The target is a protein named Toxin.

Target sequence: MAEYKLTKKAVEDLSKIWDYTFEVWSENQADKYYDMLTSCFQEIANNPDLGKNYAGIFQNLLGFKANRHIVFYRTINENYVEITRILHERMDLKKQILEK

Starting nanobody binder, numbered sequentially along the chain: QVQLQESGGGLVQPGGSLRLSCAASGFTSSIYFQYWVRQAPEKGLEWVSTIIVSDGSTFYKDSVKGRFTVSRDNAKNTLYLQMNSLKPEDAAQYYCAADASISSSLKRYRGQGTQVTVSS

Structure prediction before any mutation:
């Protein structure tokens, strides 16, 4: 089975989404959104070609839209993808990805 | 068998301090982040603080910033919440939780909680 791992920034992105949705929505709705996002990670790992090419922002960057967020990733090898960012679609994606 | 076990709750006066612990066991893979949530009587669950295991970055609910400190002992796989300057509104059942990669899947775990009571 193909695997995925989250970068430090992607883990931070995921935790902030969880914290926010937990605080603003019901726990049930936050759970549903989290499950949707994490199932996308596995789908991306199983088929890395699902995402769009975002090379205009960063070389070898791919992105898959999951509801209101874009899951950014890169292929490490044929069995392994790295989730690099999880950003809201309305963010300035170039600024967020390029600023450290 | 994966288990999170909280301890360290108790009765304290306003302005006092408590240190909560959460021992994690049975995790065969990496814990990505852990967090504390709390529930006061007649209220829903409230997020308190999060720590990212890989680099130790921490995040806090505004009302506890400067008073609470979340930390981890990676060798003991134990999460802590140091609570200072406690207020009556901090009284709640406190739960620790973990998001971990198990068999290439992210899973969420929550403990049974420990009670914090603040009274004069």
């Amino acid at each position: 089975m193909a695997e995925y791992k989250l970068t430090k920034k992607a883990v931070e992105d995921l935790s902030k989404i969880w914290d926010y949705t937990f605080e603003v929505w019901s726990e049930n709705q936050a759970d549903k959104y989290y499950d949707m996002l994490t199932s996308c990670f596995q789908e991306i790992a199983n088929n890395p070609d699902l995402g769009k090419n975002y090379a205009g922002i960063f070389q070898n960057l791919l992105g898959f839209k999951a509801n209101r967020h874009i899951v950014f990733y890169r292929t490490i090898n044929e069995n392994y993808v790295e989730i690099t960012r999880i950003l809201h679609e309305r963010m300035d994606l170039k600024k967020q990805i390029l600023e450290k | 068998q994966v288990q999170l076990q909280e301890s360290g709750g108790g009765l304290v006066q306003p302005g006092g301090s408590l240190r909560l612990s959460c021992a994690a066991s049975g995790f065969t893979s990496s814990i990505y982040f852990q967090y504390w949530v709390r529930q006061a009587p007649e209220k829903g669950l409230e997020w308190v603080s999060t720590i990212i295991v890989s680099d130790g970055s921490t995040f806090y609910k505004d009302s506890v910033k400067g008073r609470f400190t979340v930390s981890r002992d990676n060798a003991k796989n134990t999460l802590y919440l140091q609570m200072n300057s406690l207020k009556p509104e901090d009284a709640a059942q406190y739960y620790c939780a973990a998001d971990a990669s198990i068999s290439s899947s992210l899973k969420r775990y929550r403990g049974q909680g420990t009670q914090v009571t603040v009274s004069s």

All structures and binding changes described here are computed predictions, not laboratory measurements.

## Candidate 1: S101L

Bearing S101L, the binder is predicted to bind the target more strongly. The serine in CDR3 has no steady contact, whereas leucine reaches Y4 on a target strand, and covering that ring with a nonpolar side chain plausibly helps. Binder Y32 also gains a hydrogen bond to the backbone of target L6, and binder W47 settles against target F22. This candidate becomes the template, the design on which further mutations are made.

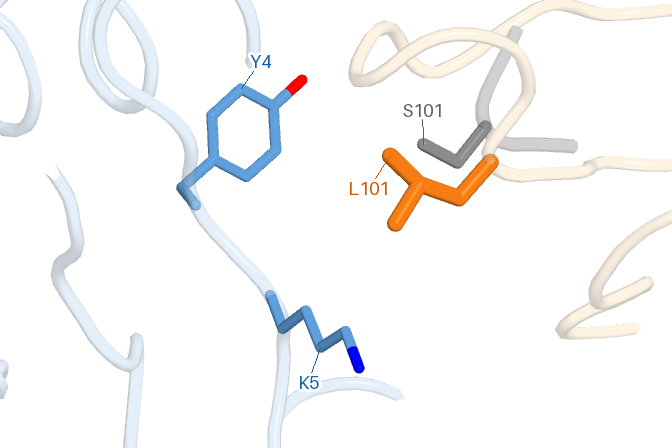
S101L is shown beside target Y4 and K5, with the old side chain gray, the new one orange and target residues blue. In every panel, a dashed line is a polar contact in that particular model; the discussion ignores those that don't recur across predictions.

## Candidate 2: Y32F/I52V

Predicted affinity after Y32F/I52V is greatly reduced. In the template, Y32 of CDR1 lies against target L6 and V11 and bonds to the L6 backbone, while I52 of CDR2 also touches V11. The mutations remove a hydroxyl and a methyl group, respectively. Either loss could matter, and the candidate cannot be placed reliably on the target.

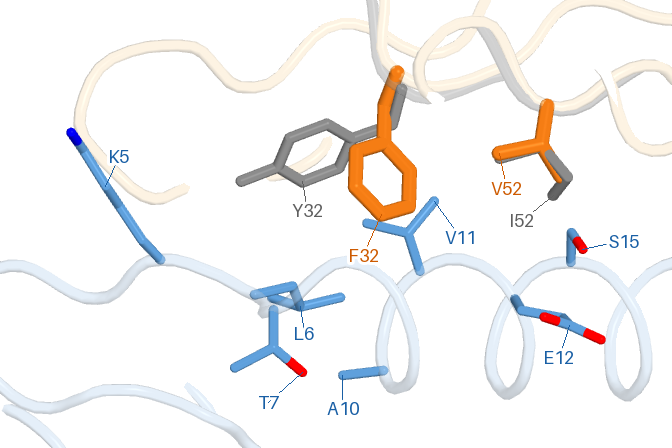
Y32F/I52V is laid onto the template's pose near target L6, V11 and E12.

## Candidate 3: T50S/R108G

Introducing T50S/R108G is expected to lower binding sharply, and no dependable complex emerges. Binder T50 in CDR2 hydrogen-bonds to target D19, which serine could in principle still do. Binder R108 in CDR3 forms salt bridges with target D31 and D35, which glycine cannot. That makes R108G the likelier cause, though the pair does not isolate it.

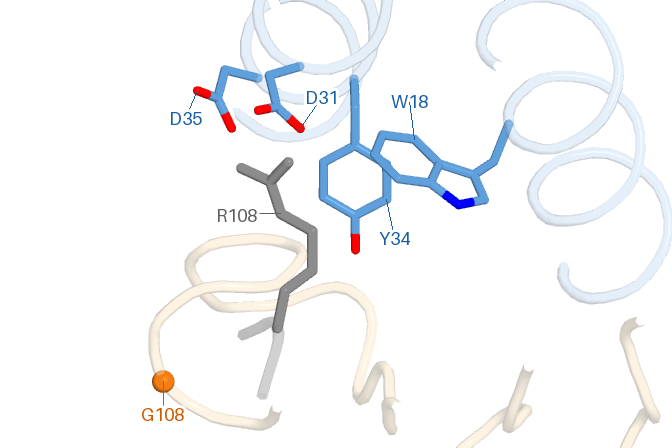
R108G is laid onto the template's pose among target W18, D31, Y34 and D35.

## Candidate 4: T50V

Carrying T50V, the modelled complex appears far less stable than the template, and its arrangement is uncertain. Valine is nearly the same size as threonine but has a methyl in place of the hydroxyl. This suggests that the hydrogen bond to target D19 matters, and that a nonpolar group is a poor neighbor for that carboxylate.

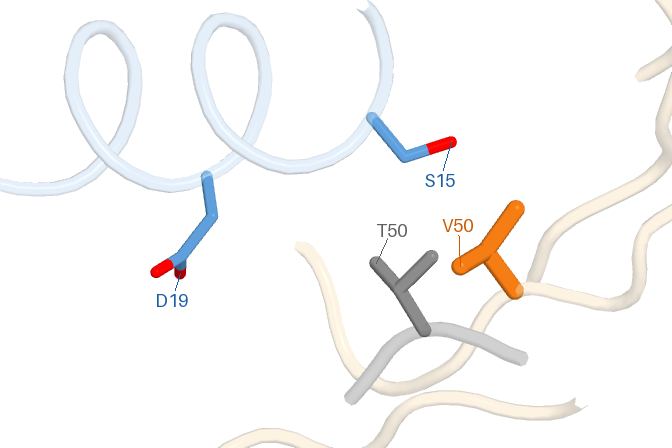
T50V is shown with target S15 and D19.

## Candidate 5: Y32F/Y35L/L101V

With Y32F/Y35L/L101V, the binder is predicted to bind much less strongly. In the template, these three residues meet target L6, W18 and Y4, respectively. The mutations take away a hydroxyl, an aromatic ring and some reach, but without a trustworthy structure their effects cannot be separated.

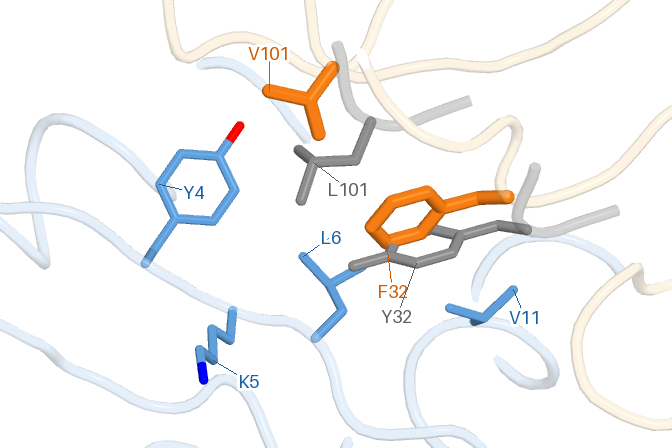
Y32F and L101V are shown near target Y4, K5, L6 and V11.

## Candidate 6: Y35R/D99A/R108F

Computed affinity after Y35R/D99A/R108F falls steeply, leaving no credible binding geometry. Arginine puts a charge where the binder's ring rests on target W18. Alanine cannot keep the side-chain hydrogen bonding of binder D99, the partner of target Y34, and phenylanaline cannot form salt bridges with target D31 and D35. Any of these could contribute.

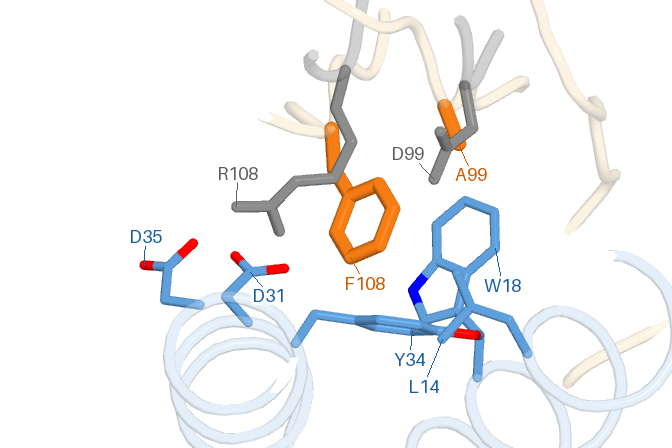
D99A and R108F are shown among target W18, D31, Y34 and D35.

## Candidate 7: T50H/L106V/R108I

Introducing T50H/L106V/R108I is predicted to weaken binding greatly. Binder L106 in CDR3 nestles among target Y4, L6, T38 and F41, a largely nonpolar site that the shorter valine may underfill. Histidine may crowd target D19, and isoleucine offers target D31 and D35 no charge. The new structure is too uncertain to test these ideas.

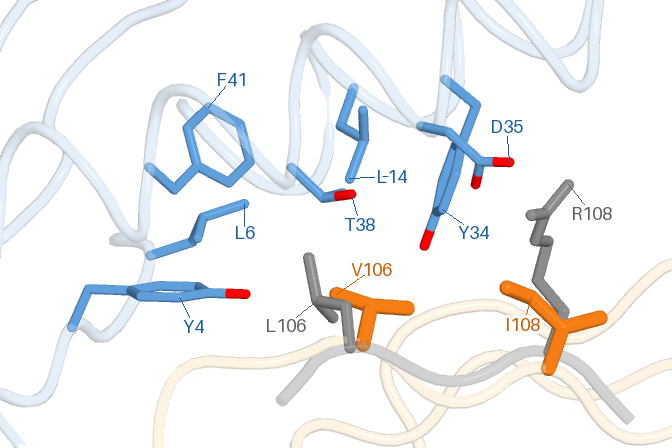
L106V and R108I are laid onto the template's pose near target Y4, L6, D35, T38 and F41.

## Candidate 8: Y32L/S54D/F59Y

Carrying Y32L/S54D/F59Y, the modelled complex appears more stable than the template. In CDR2, S54 only rests against target K8, while D54 adds a salt bridge. Binder Y59 keeps the old contact with target K16 and trades packing against target E12 for a hydrogen bond. Binder L32 still touches target V11 but loses L6, so the polar gains may outweigh a cost there. All three mutations enter the template.

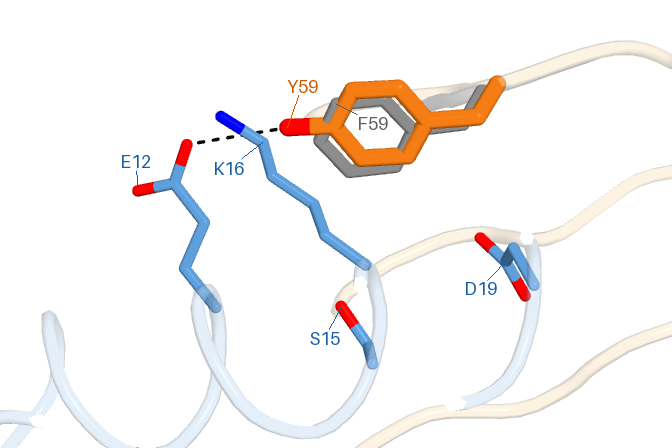
F59Y is shown with target E12, S15, K16 and D19.

## Candidate 9: L32Y/Y59F

Bearing L32Y/Y59F, the binder has about the same predicted binding strength. Binder Y32 regains its bond to the target L6 backbone, while F59 loses the bond to target E12 and leans on target K8 and E12 as the binder shifts. The two effects may cancel, and the template stays. This sequence differs from candidate 1 only by S54D, which suggests that the aspartate is useful.

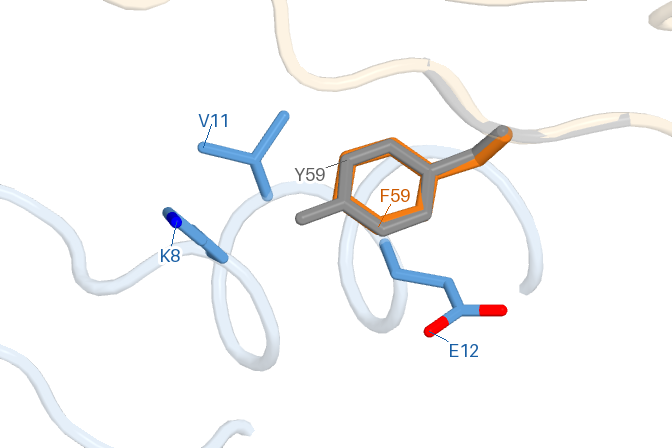
Y59F is shown near target K8, V11 and E12, with the template laid onto the new pose.

## Candidate 10: L32Y/S104G

Predicted affinity after L32Y/S104G is improved. Binder Y32 recovers both its hydrogen bond and its packing with target L6, this time with binder Y59 retained. In CDR3, S104 touches target E3 and bonds to the backbone of target Y4, whereas G104 pairs with Y4 backbone to backbone. Binder S105 and L106 also close onto Y4, and binder L101 onto target K5. This becomes the template.

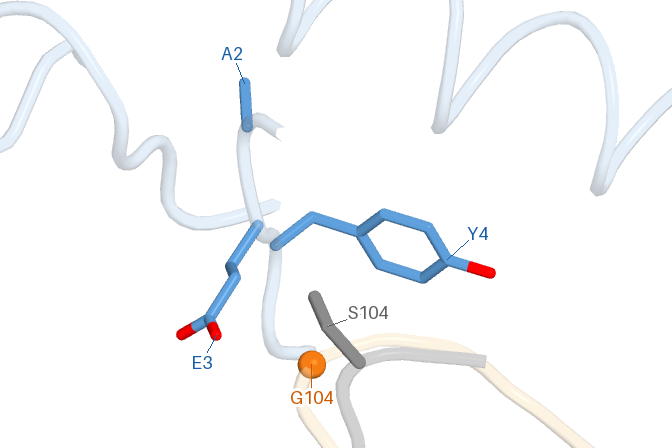
S104G is shown beside target A2, E3 and Y4.

## Candidate 11: G104S

Introducing G104S is expected to lower binding. Serine touches target E3, but the backbone pairing with target Y4 disappears, as does the contact between binder S105 and Y4. This reversal isolates a benefit of glycine, whose flexibility probably lets the loop fit along the target strand. The template keeps G104.

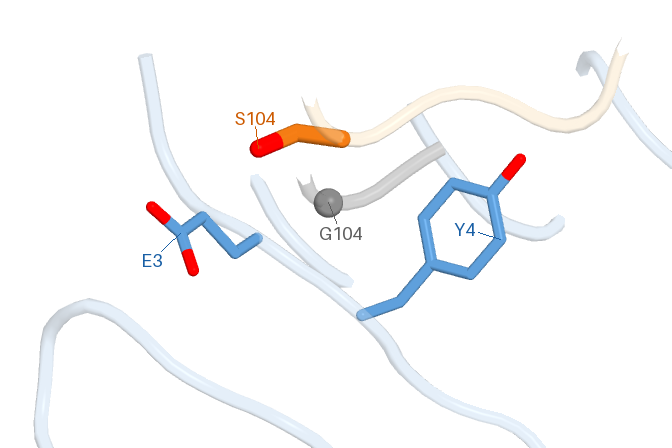
G104S is shown beside target E3 and Y4.

## Candidate 12: D99Q

Carrying D99Q, the modelled complex appears far less stable than the template. Glutamine keeps both the hydrogen bond and the packing with target Y34, so the local contacts do not explain the drop. Elsewhere, binder F33 gains contact with target W18 and binder G104 loses its bond to target Y4. The longer, neutral side chain may disturb the shape of CDR3.

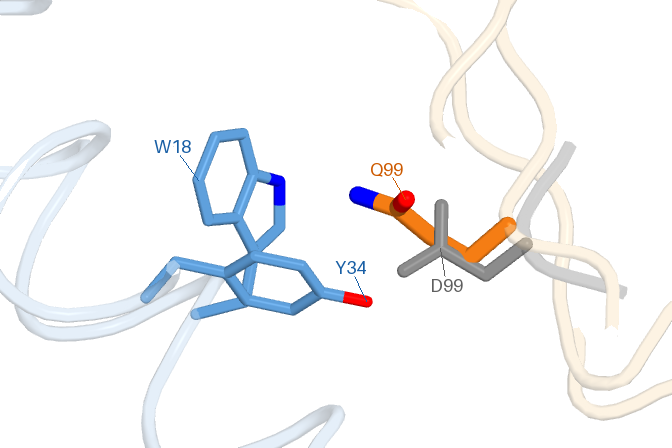
D99Q is shown with target W18 and Y34.

## Candidate 13: Y32I

With Y32I, the binder is predicted to bind much less strongly. Isoleucine keeps contact with target V11 but neither touches nor bonds to target L6, and binder L106 loses L6 too. Tyrosine seems to suit this site through its reach and hydroxyl. It is not indispensable, since candidate 8 fares well with leucine in a different background.

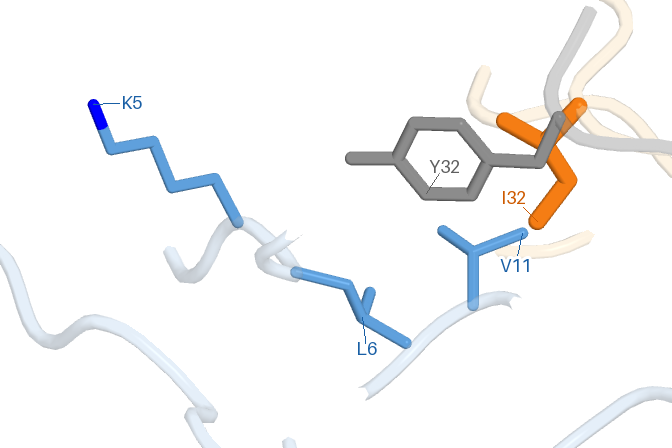
Y32I is shown with target K5, L6 and V11.

## Candidate 14: R108F

Computed affinity after R108F is greatly reduced, and the binder's placement becomes unreliable. Phenylalanine might mimic arginine's packing against target Y34, but not its salt bridges to target D31 and D35. This single mutation supports the inference that the acidic patch needs a positive partner.

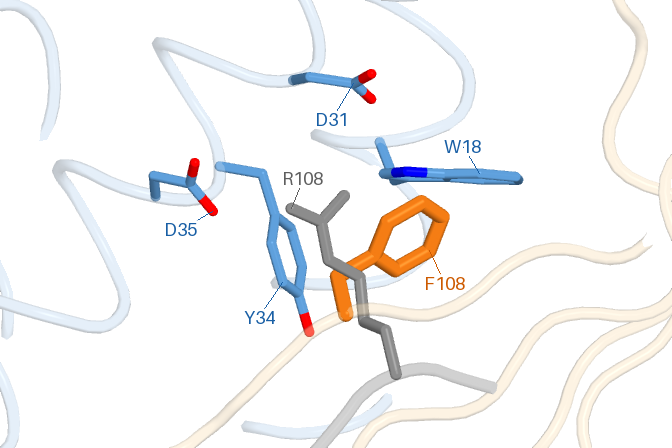
R108F is shown among target W18, D31, Y34 and D35.

## Candidate 15: Y32F/S105R

Introducing Y32F/S105R is predicted to cut binding sharply, with no well-defined complex. Phenylalanine lacks the hydroxyl for bonding to the target L6 backbone, and arginine adds bulk and charge where a small serine sits against target Y4. Every candidate containing Y32F fares poorly, but none tests it alone.

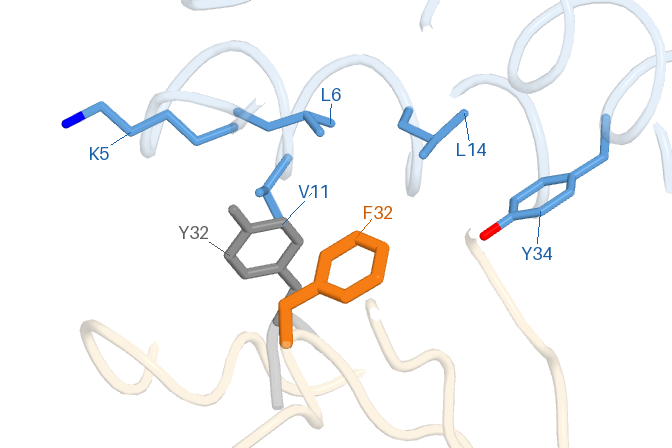
Y32F is shown near target L6, V11, L14 and Y34.

## Candidate 16: S103R/L106P/R108Y

Carrying S103R/L106P/R108Y, the modelled complex appears far less stable than the template. Binder S103 only grazes target E3, so the other mutations are stronger suspects. Proline lacks a backbone NH and could spoil both the bond from binder L106 to target Y4 and the surrounding packing. Tyrosine removes the charge facing target D31 and D35. No reliable structure settles the matter.

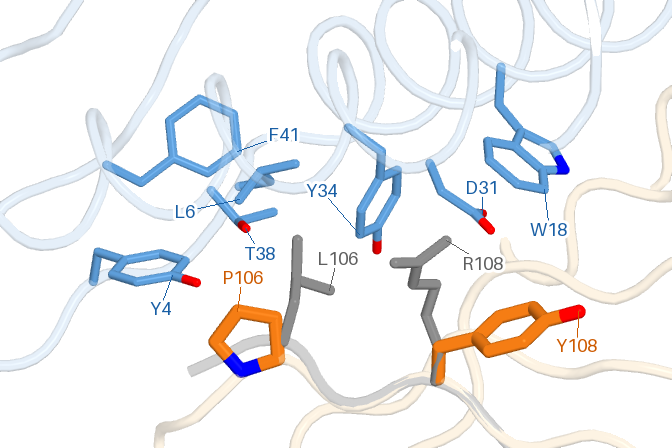
L106P and R108Y are laid onto the template's pose near target Y4, L6, D31, Y34 and F41.

## Candidate 17: Y35F/S105R

Bearing Y35F/S105R, the binder is expected to bind much less strongly, and its position is unresolved. Phenylalanine retains a ring for target W18, while arginine may crowd target Y4. S105R also appears in candidate 15, but losing the hydroxyl of binder Y35 cannot be ruled out as a cause.

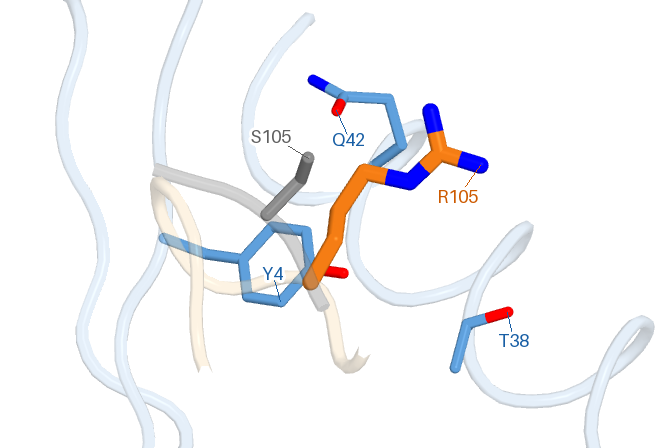
S105R is laid onto the template's pose near target Y4, T38 and Q42.

## What the predictions favor

The best design is candidate 10, which carries S54D/F59Y/S101L/S104G and is predicted to bind far better than the starting nanobody.

Its sequence: QVQLQESGGGLVQPGGSLRLSCAASGFTSSIYFQYWVRQAPEKGLEWVSTIIVDDGSTYYKDSVKGRFTVSRDNAKNTLYLQMNSLKPEDAAQYYCAADALISGSLKRYRGQGTQVTVSS

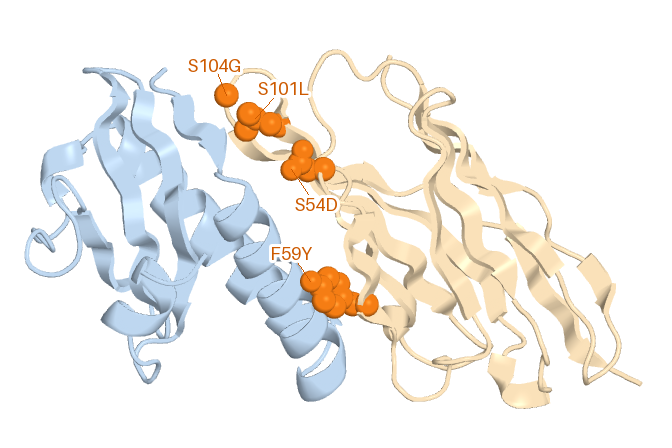
The whole final complex shows the target in pale blue, the binder in pale orange and side chains that differ from the start as orange spheres.

Along the target strand, the predictions favor a binder that combines backbone hydrogen bonds with close packing. That means tyrosine at 32, leucine at 101 and glycine at 104, with a small S105 and a nonpolar L106 alongside.

On the target helices, they favor matched polar partners: a hydroxyl at binder 50 for target D19, aspartate at 99 beside target Y34, and arginine at 108 for target D31 and D35. Binder D54 and Y59 are reasonable to keep, although their polar bonds from candidate 8 are absent from the final model. Binder Y35 covers target W18. The framework contacts are untested: binder V37, L45 and W47 surround target F22, and binder K61 and R110 pair with target E23 and E27.

The clearest mutations to avoid are T50V, D99Q, Y32I and R108F, each carrying a large predicted penalty alone, followed by G104S. Y32F and S105R also warrant caution, though the evidence against them comes only from combinations.